Substitutions in a nanobody designed against a nitroreductase

The target is a nitroreductase from candidate-phyla bacteria: MEKGGIIFFKTKKLDQIKNFYVENFDMEIFLDQKKCVILKYENLLLGFCDSDEVENSGVITFFYESKKEVEKKYEKLKKFITVDLKTNPYFKIYHFYIKDPEGRDVEVQHFLDKISEVC

The starting nanobody, numbered sequentially along its chain, is: QVQLVETGGGLVQAGGSLRLSCAASGNISSFNIVGWYRQAPGKQRELVAAILSSGSIAYADSVQGRFTISRDNAKNAVYLQMNSLTPEDTAVYFCNADRGRPGYGVPPDDYWGQGTQVTVSS

Modelled complex:
Amino acid sequence: MEKGGIIFFKTKKLDQIKNFYVENFDMEIFLDQKKCVILKYENLLLGFCDSDEVENSGVITFFYESKKEVEKKYEKLKKFITVDLKTNPYFKIYHFYIKDPEGRDVEVQHFLDKISEVC
Amino acid sequence: QVQLVETGGGLVQAGGSLRLSCAASGNISSFNIVGWYRQAPGKQRELVAAILSSGSIAYADSVQGRFTISRDNAKNAVYLQMNSLTPEDTAVYFCNADRGRPGYGVPPDDYWGQGTQVTVSS
Repeated sequence: MEKGGIIFFKTKKLDQIKNFYVENFDMEIFLDQKKCVILKYENLLLGFCDSDEVENSGVITFFYESKKEVEKKYEKLKKFITVDLKTNPYFKIYHFYIKDPEGRDVEVQHFLDKISEVC
Repeated sequence: QVQLVETGGGLVQAGGSLRLSCAASGNISSFNIVGWYRQAPGKQRELVAAILSSGSIAYADSVQGRFTISRDNAKNAVYLQMNSLTPEDTAVYFCNADRGRPGYGVPPDDYWGQGTQVTVSS
């Protein structure tokens, strides 16, 4: 890995949060530093560091290449859903939201209009 | 909180028309997106028509030219005129109103009605 960005969050539940993203979003362990773990999915790096406080503001968005992929995640994640699956006609996205075990908002979406390749 | 109540569903012959109404308990003009969604058995809820904050209207391709969405802010109501109905239009129709701020990554703050059944017989 030559270049990239990492977004870090404080967590009180490092192992649980790590397992949540690995199991539900196909993230891989990029680096394990005991106090911190960095997870990777495609061009996204998320770091979680053990702490006595939780950072859970903002939104982590995973986007997929089709409505069908979003629907697969929807069925798998049904017990965590906080905002139900629908098309947002303003942004032309097909999406839903969940919360992770520490209350972070996670969006799962498909862009309905073609977008330029970023990777 | 805002309540949305749909009326006007029912059984209709193919080629027929129905007009759905959505009455809101709150001020509908304060919502950024209002619209109609539908859910057929075994399928996900899909967009039918919406009125955006810009005044623009979005229709699903499958209903374009047959359905017309409108709203009456004075009556706090949203309507869906459905013409040239086919059996593929059979579904529960839901009204939705969304207060969410415009922006990617902003969770919606929306309300759903209970739904009204539309059944189109061949």

Every structure here, and every rise, fall or tie in binding, is a computed estimate rather than a measurement.

1. Our first reference is the starting nanobody. Relative to it, G to L at position 105, with P to W at positions 107 and 108, seems to leave predicted complex formation unaffected. In CDR3, both tryptophans meet target Y97, as the prolines do, but position 107 loses target V59, and L105 finds no lasting partner. The pose shifts, trading contacts near target Y74 and E75 for others along target N88 to Y90. We keep the reference.

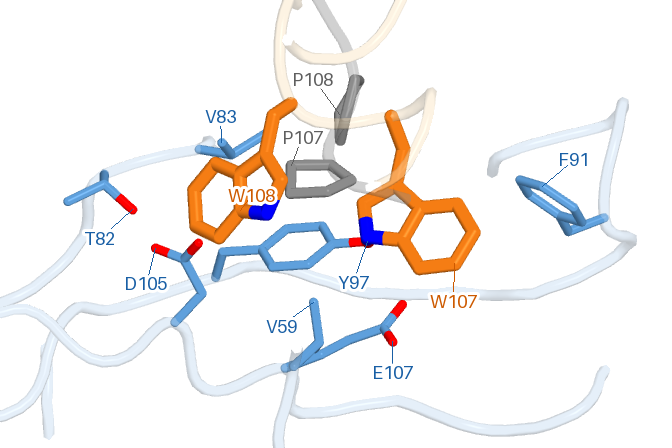
P to W at binder positions 107 and 108 near target V59, V83 and Y97, with old side chains gray, new ones orange and target residues blue. These views use one predicted model apiece and draw its polar contacts as dashes; the text counts only contacts that most of the models share.

2. D to F at position 98 yields a binder predicted to grip the target about as firmly as the reference. This CDR3 aspartate forms a salt bridge with target K86, whereas the phenylalanine rests against target K86 and H95 in a shifted pose. Packing may make up for the lost charge pair, and the reference stands.

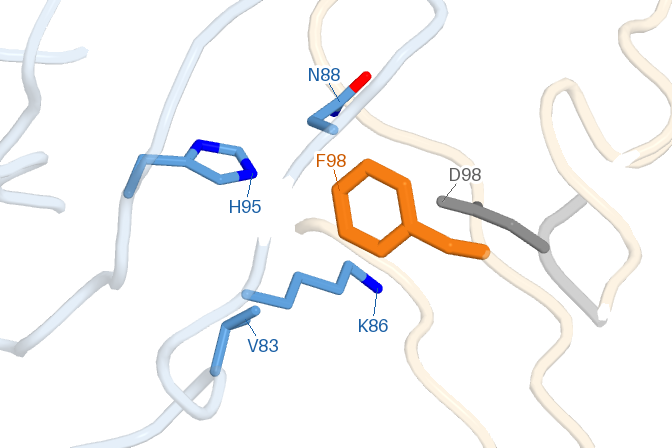
D to F at binder position 98, with target K86, N88 and H95.

3. Where N to T is made at position 96, predicted affinity slips. The asparagine, at the base of CDR3, hydrogen-bonds to target K86. Threonine is shorter and may not reach, though the variant cannot be placed reliably enough to tell. N96 stays.

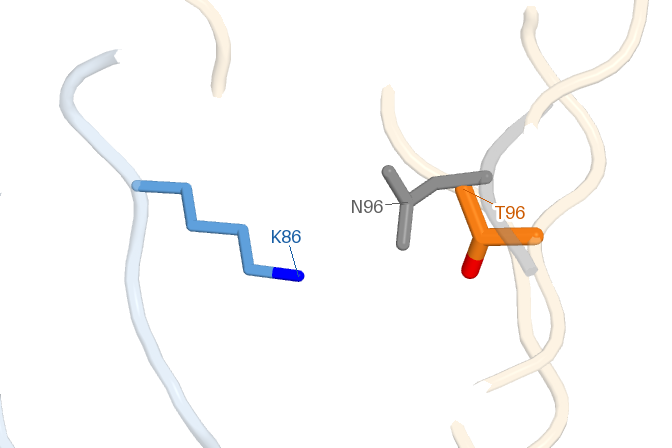
N to T at binder position 96, beside target K86.

4. The binder bearing D to L at position 98, G to Y at 103 and D to Y at 110 is predicted to engage the target far less tightly than the reference. Both CDR3 salt bridges to target K86 are removed, and a large ring replaces a glycine that grazes target F91. Leaving the lysine without either acid is a plausible cause, but the pose is uncertain and no single substitution can be blamed. We drop all three.

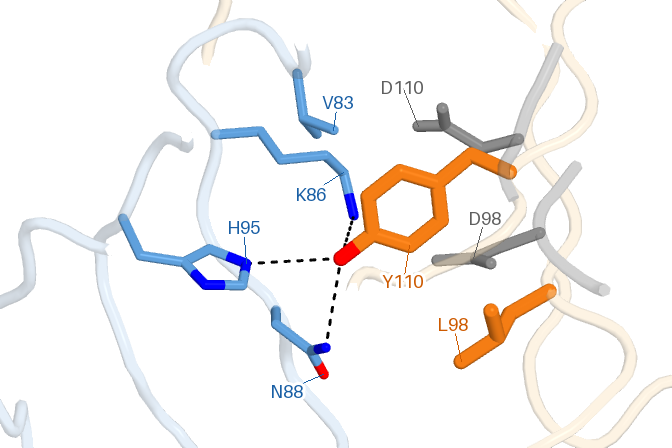
D to L at binder position 98 and D to Y at 110, with target V83, K86 and H95.

5. With A to Q at position 50, Y to A at 104 and D to Y at 110, the modelled binder holds the target far less firmly. In the reference, A50 in CDR2 touches target P89, while Y104 lies against target F91, I93 and F111 and hydrogen-bonds to the F91 backbone. No dependable pose emerges, and we discard the variant. It shares the loss of D110 with the previous one, which is suggestive but does not isolate the cause.

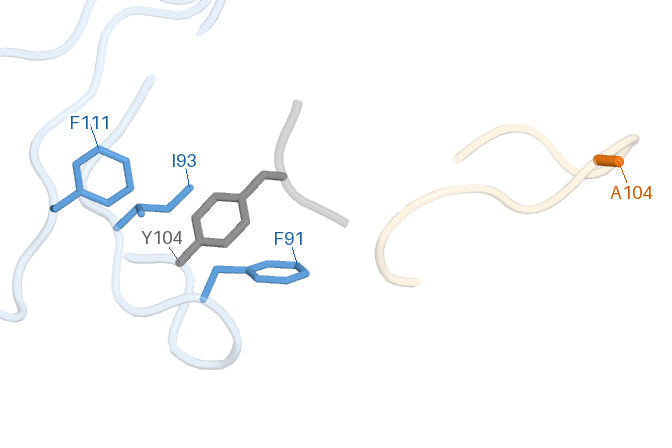
Y to A at binder position 104, laid onto the reference pose, with target F91, I93 and F111.

6. A to F at position 58 appears to leave predicted complex formation much as it is in the reference. The CDR2 alanine only brushes target P89; the phenylalanine settles against it, as does the binder's L47. Extra contact here brings no evident gain, so A58 remains.

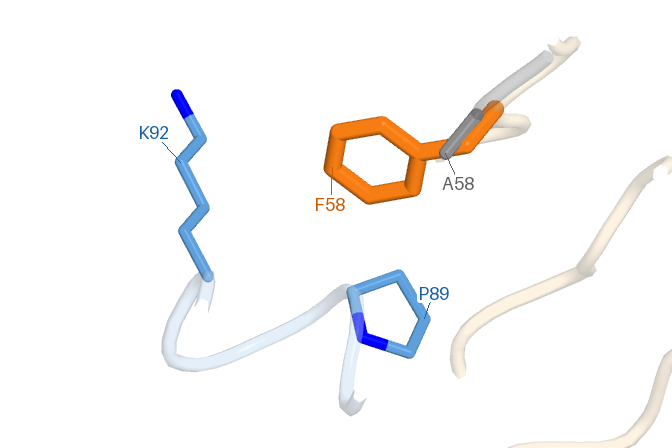
A to F at binder position 58, near target P89 and K92.

7. P to L at position 102, Y to R at 104 and V to R at 106 yield a binder expected to grip the target more firmly than the reference. R104 keeps the tyrosine's contact with target F91, and its long, charged side chain adds a salt bridge to target E107 and a hydrogen bond to target Q109. Meanwhile, position 102 loses its contact with target Y90, and position 106 its backbone hydrogen bond to target Y97. The new polar contacts may help, but the credit belongs to the group. This becomes the reference.

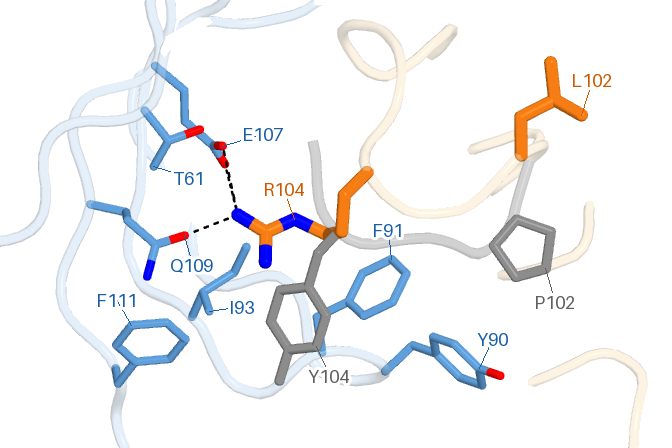
Y to R at binder position 104 and P to L at 102, with target Y90, F91, E107 and Q109.

8. When N to T at position 96 is made in this new reference, predicted affinity falls sharply. The asparagine's hydrogen bond to target K86 disappears, and threonine makes no consistent target contact. With a loss in two backgrounds, we infer that the reach of the asparagine amide matters, and we retain it.

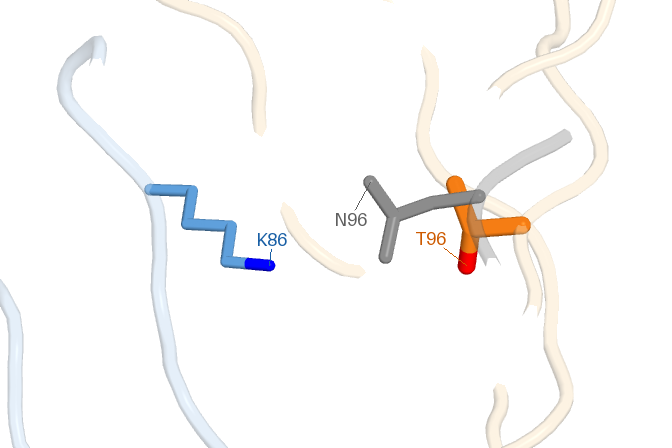
N to T at binder position 96, next to target K86.

9. The binder bearing R to T at position 104 and P to F at 108 is modelled to engage the target about as tightly as the reference. Threonine gives up the arginine's contacts with target F91, E107 and Q109, and position 108 moves from target V83 and Y97 to target D105. New contacts with target N88 and P89 may compensate. The reference is unchanged.

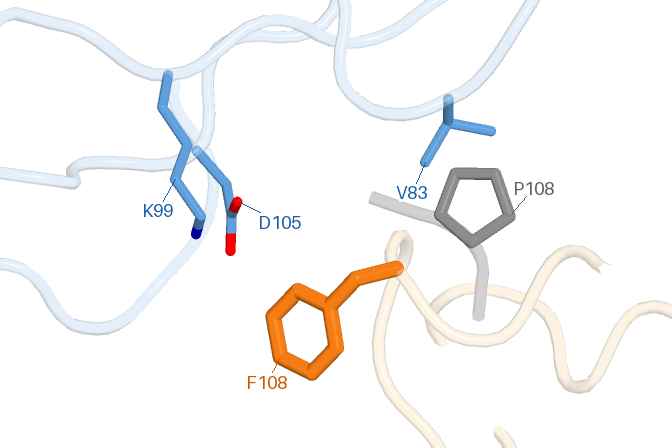
P to F at binder position 108, with the old binder laid onto the new pose, near target V83, K99 and D105.

10. With R to I at position 104 alone, the binder is predicted to hold the target just about as firmly. Isoleucine has no persistent target partner, and the only gain is binder L47 against target P89. The contacts do not readily explain this tie, which cautions us against crediting the salt bridge for variant 7. R104 stays, though it appears dispensable.

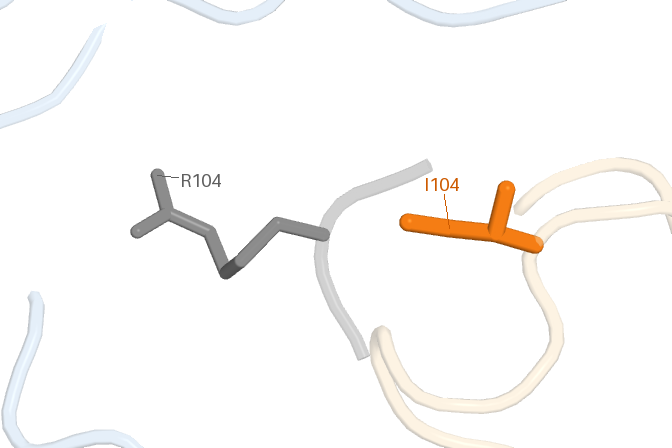
R to I at binder position 104, with the old binder laid onto the new pose and no target residue close enough to draw.

11. Relative to the reference, D to R at position 110 seems to strongly disfavor the computed complex. A positive side chain replaces the acid paired with target K86, and the variant has no trustworthy pose. Together with the two tyrosine-bearing variants, this suggests that the position needs its salt bridge, with repulsion or bulk perhaps adding to the cost. We keep D110.

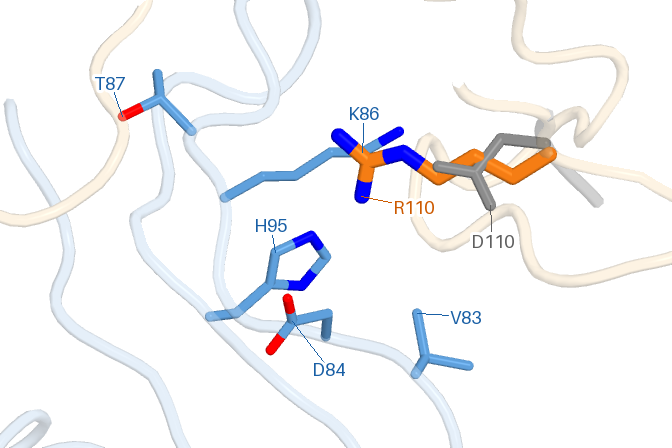
D to R at binder position 110, laid onto the reference pose, with target V83, D84 and K86.

12. L to I at position 52 yields a binder that, by prediction, grips the target more firmly than the reference. This CDR2 leucine contacts target Y90, while isoleucine contacts both target P89 and Y90. Branching closer to the backbone may fit those adjacent rings better. We adopt it as the reference.

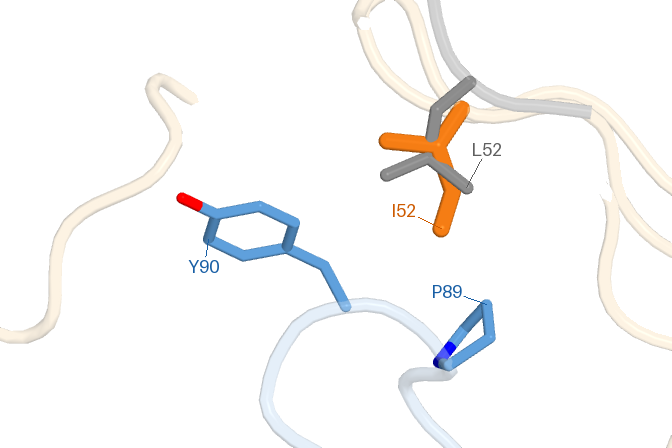
L to I at binder position 52, against target P89 and Y90.

13. Where D to E at position 98 joins G to D at 103, computed affinity climbs. The longer glutamate preserves the salt bridge to target K86, and D103, like the glycine, only skims target F91. Binder L47 gains target P89, and D110 takes over target V83 from P108. These modest changes do not tell us which substitution helps. Both enter the reference.

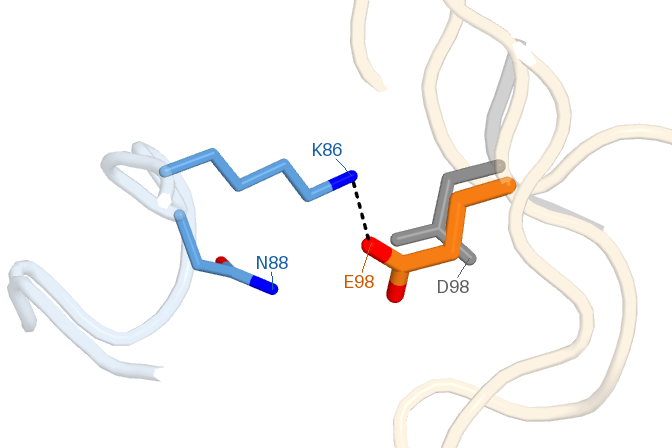
D to E at binder position 98, with target K86 and N88.

14. The binder bearing S to D at position 54 and A to V at 58 should, by prediction, engage the target about as tightly as the reference. In CDR2, D54 comes just within reach of target Y90, which the serine does not, and V58 sits against target P89. As with phenylalanine, filling out position 58 shows no benefit, and we keep neither substitution.

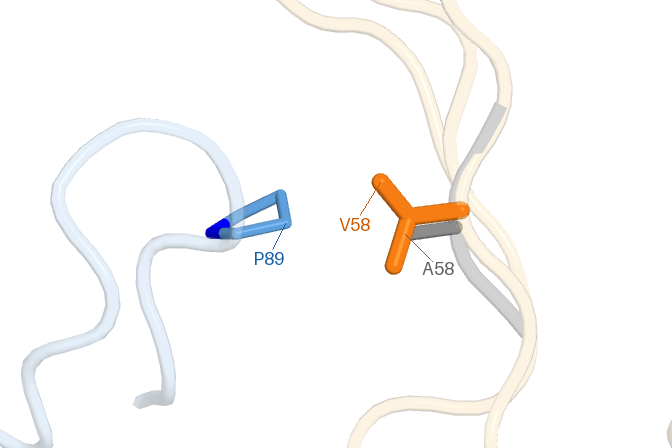
A to V at binder position 58, beside target P89.

15. With A to V at position 58, L to E at 102 and G to R at 105, the modelled binder holds the target about as firmly as before. V58 again meets target P89, while binder L47 loses it. In the reference, L102 now lies against target Y90 and F91, and glutamate does the same, perhaps through its methylene groups. R105, like the glycine, remains at the fringe of target G58 and V59. The reference stands.

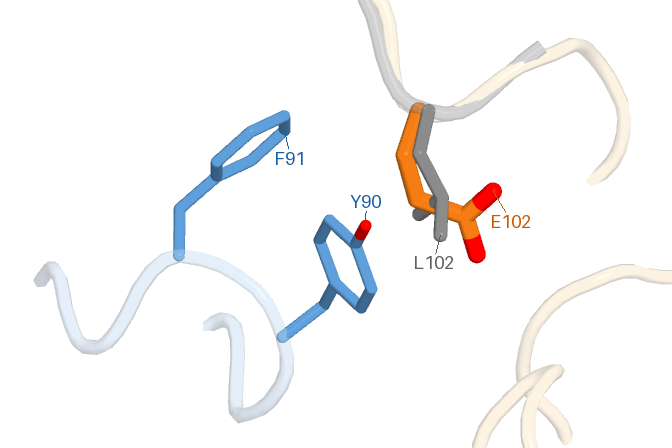
L to E at binder position 102, with target Y90 and F91.

The best design overall is variant 13, with a confidently modelled interface and much stronger predicted binding than the start. It carries I52, E98, L102, D103, R104 and R106.

Its sequence is: QVQLVETGGGLVQAGGSLRLSCAASGNISSFNIVGWYRQAPGKQRELVAAIISSGSIAYADSVQGRFTISRDNAKNAVYLQMNSLTPEDTAVYFCNAERGRLDRGRPPDDYWGQGTQVTVSS

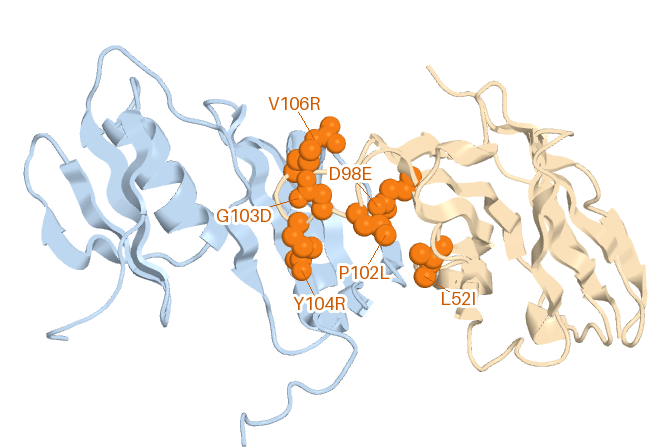
The final complex, with the target pale blue, the binder pale orange and side chains that differ from the start as orange spheres.

So what does this target want? Above all, the predictions favor surrounding target K86, with a hydrogen bond from binder N96, salt bridges from D110 and E98, and the aromatic rings of framework Y37 and W112. Binder R45 pairs with nearby target D84, although these framework residues are never varied. Along target P89 to F91, the models favor nonpolar contact from binder I33, L47, L102 and especially I52, the one substitution that improves predicted binding alone. Binder P107 and P108 cover target Y97.

Positions 98 and 104 tolerate quite different side chains, and added bulk at 58, 105, 107 or 108 brings no predicted gain in the variants tried. What the predictions warn against is replacing the asparagine at 96 with threonine, or giving up the acid at 110, particularly for a positive charge.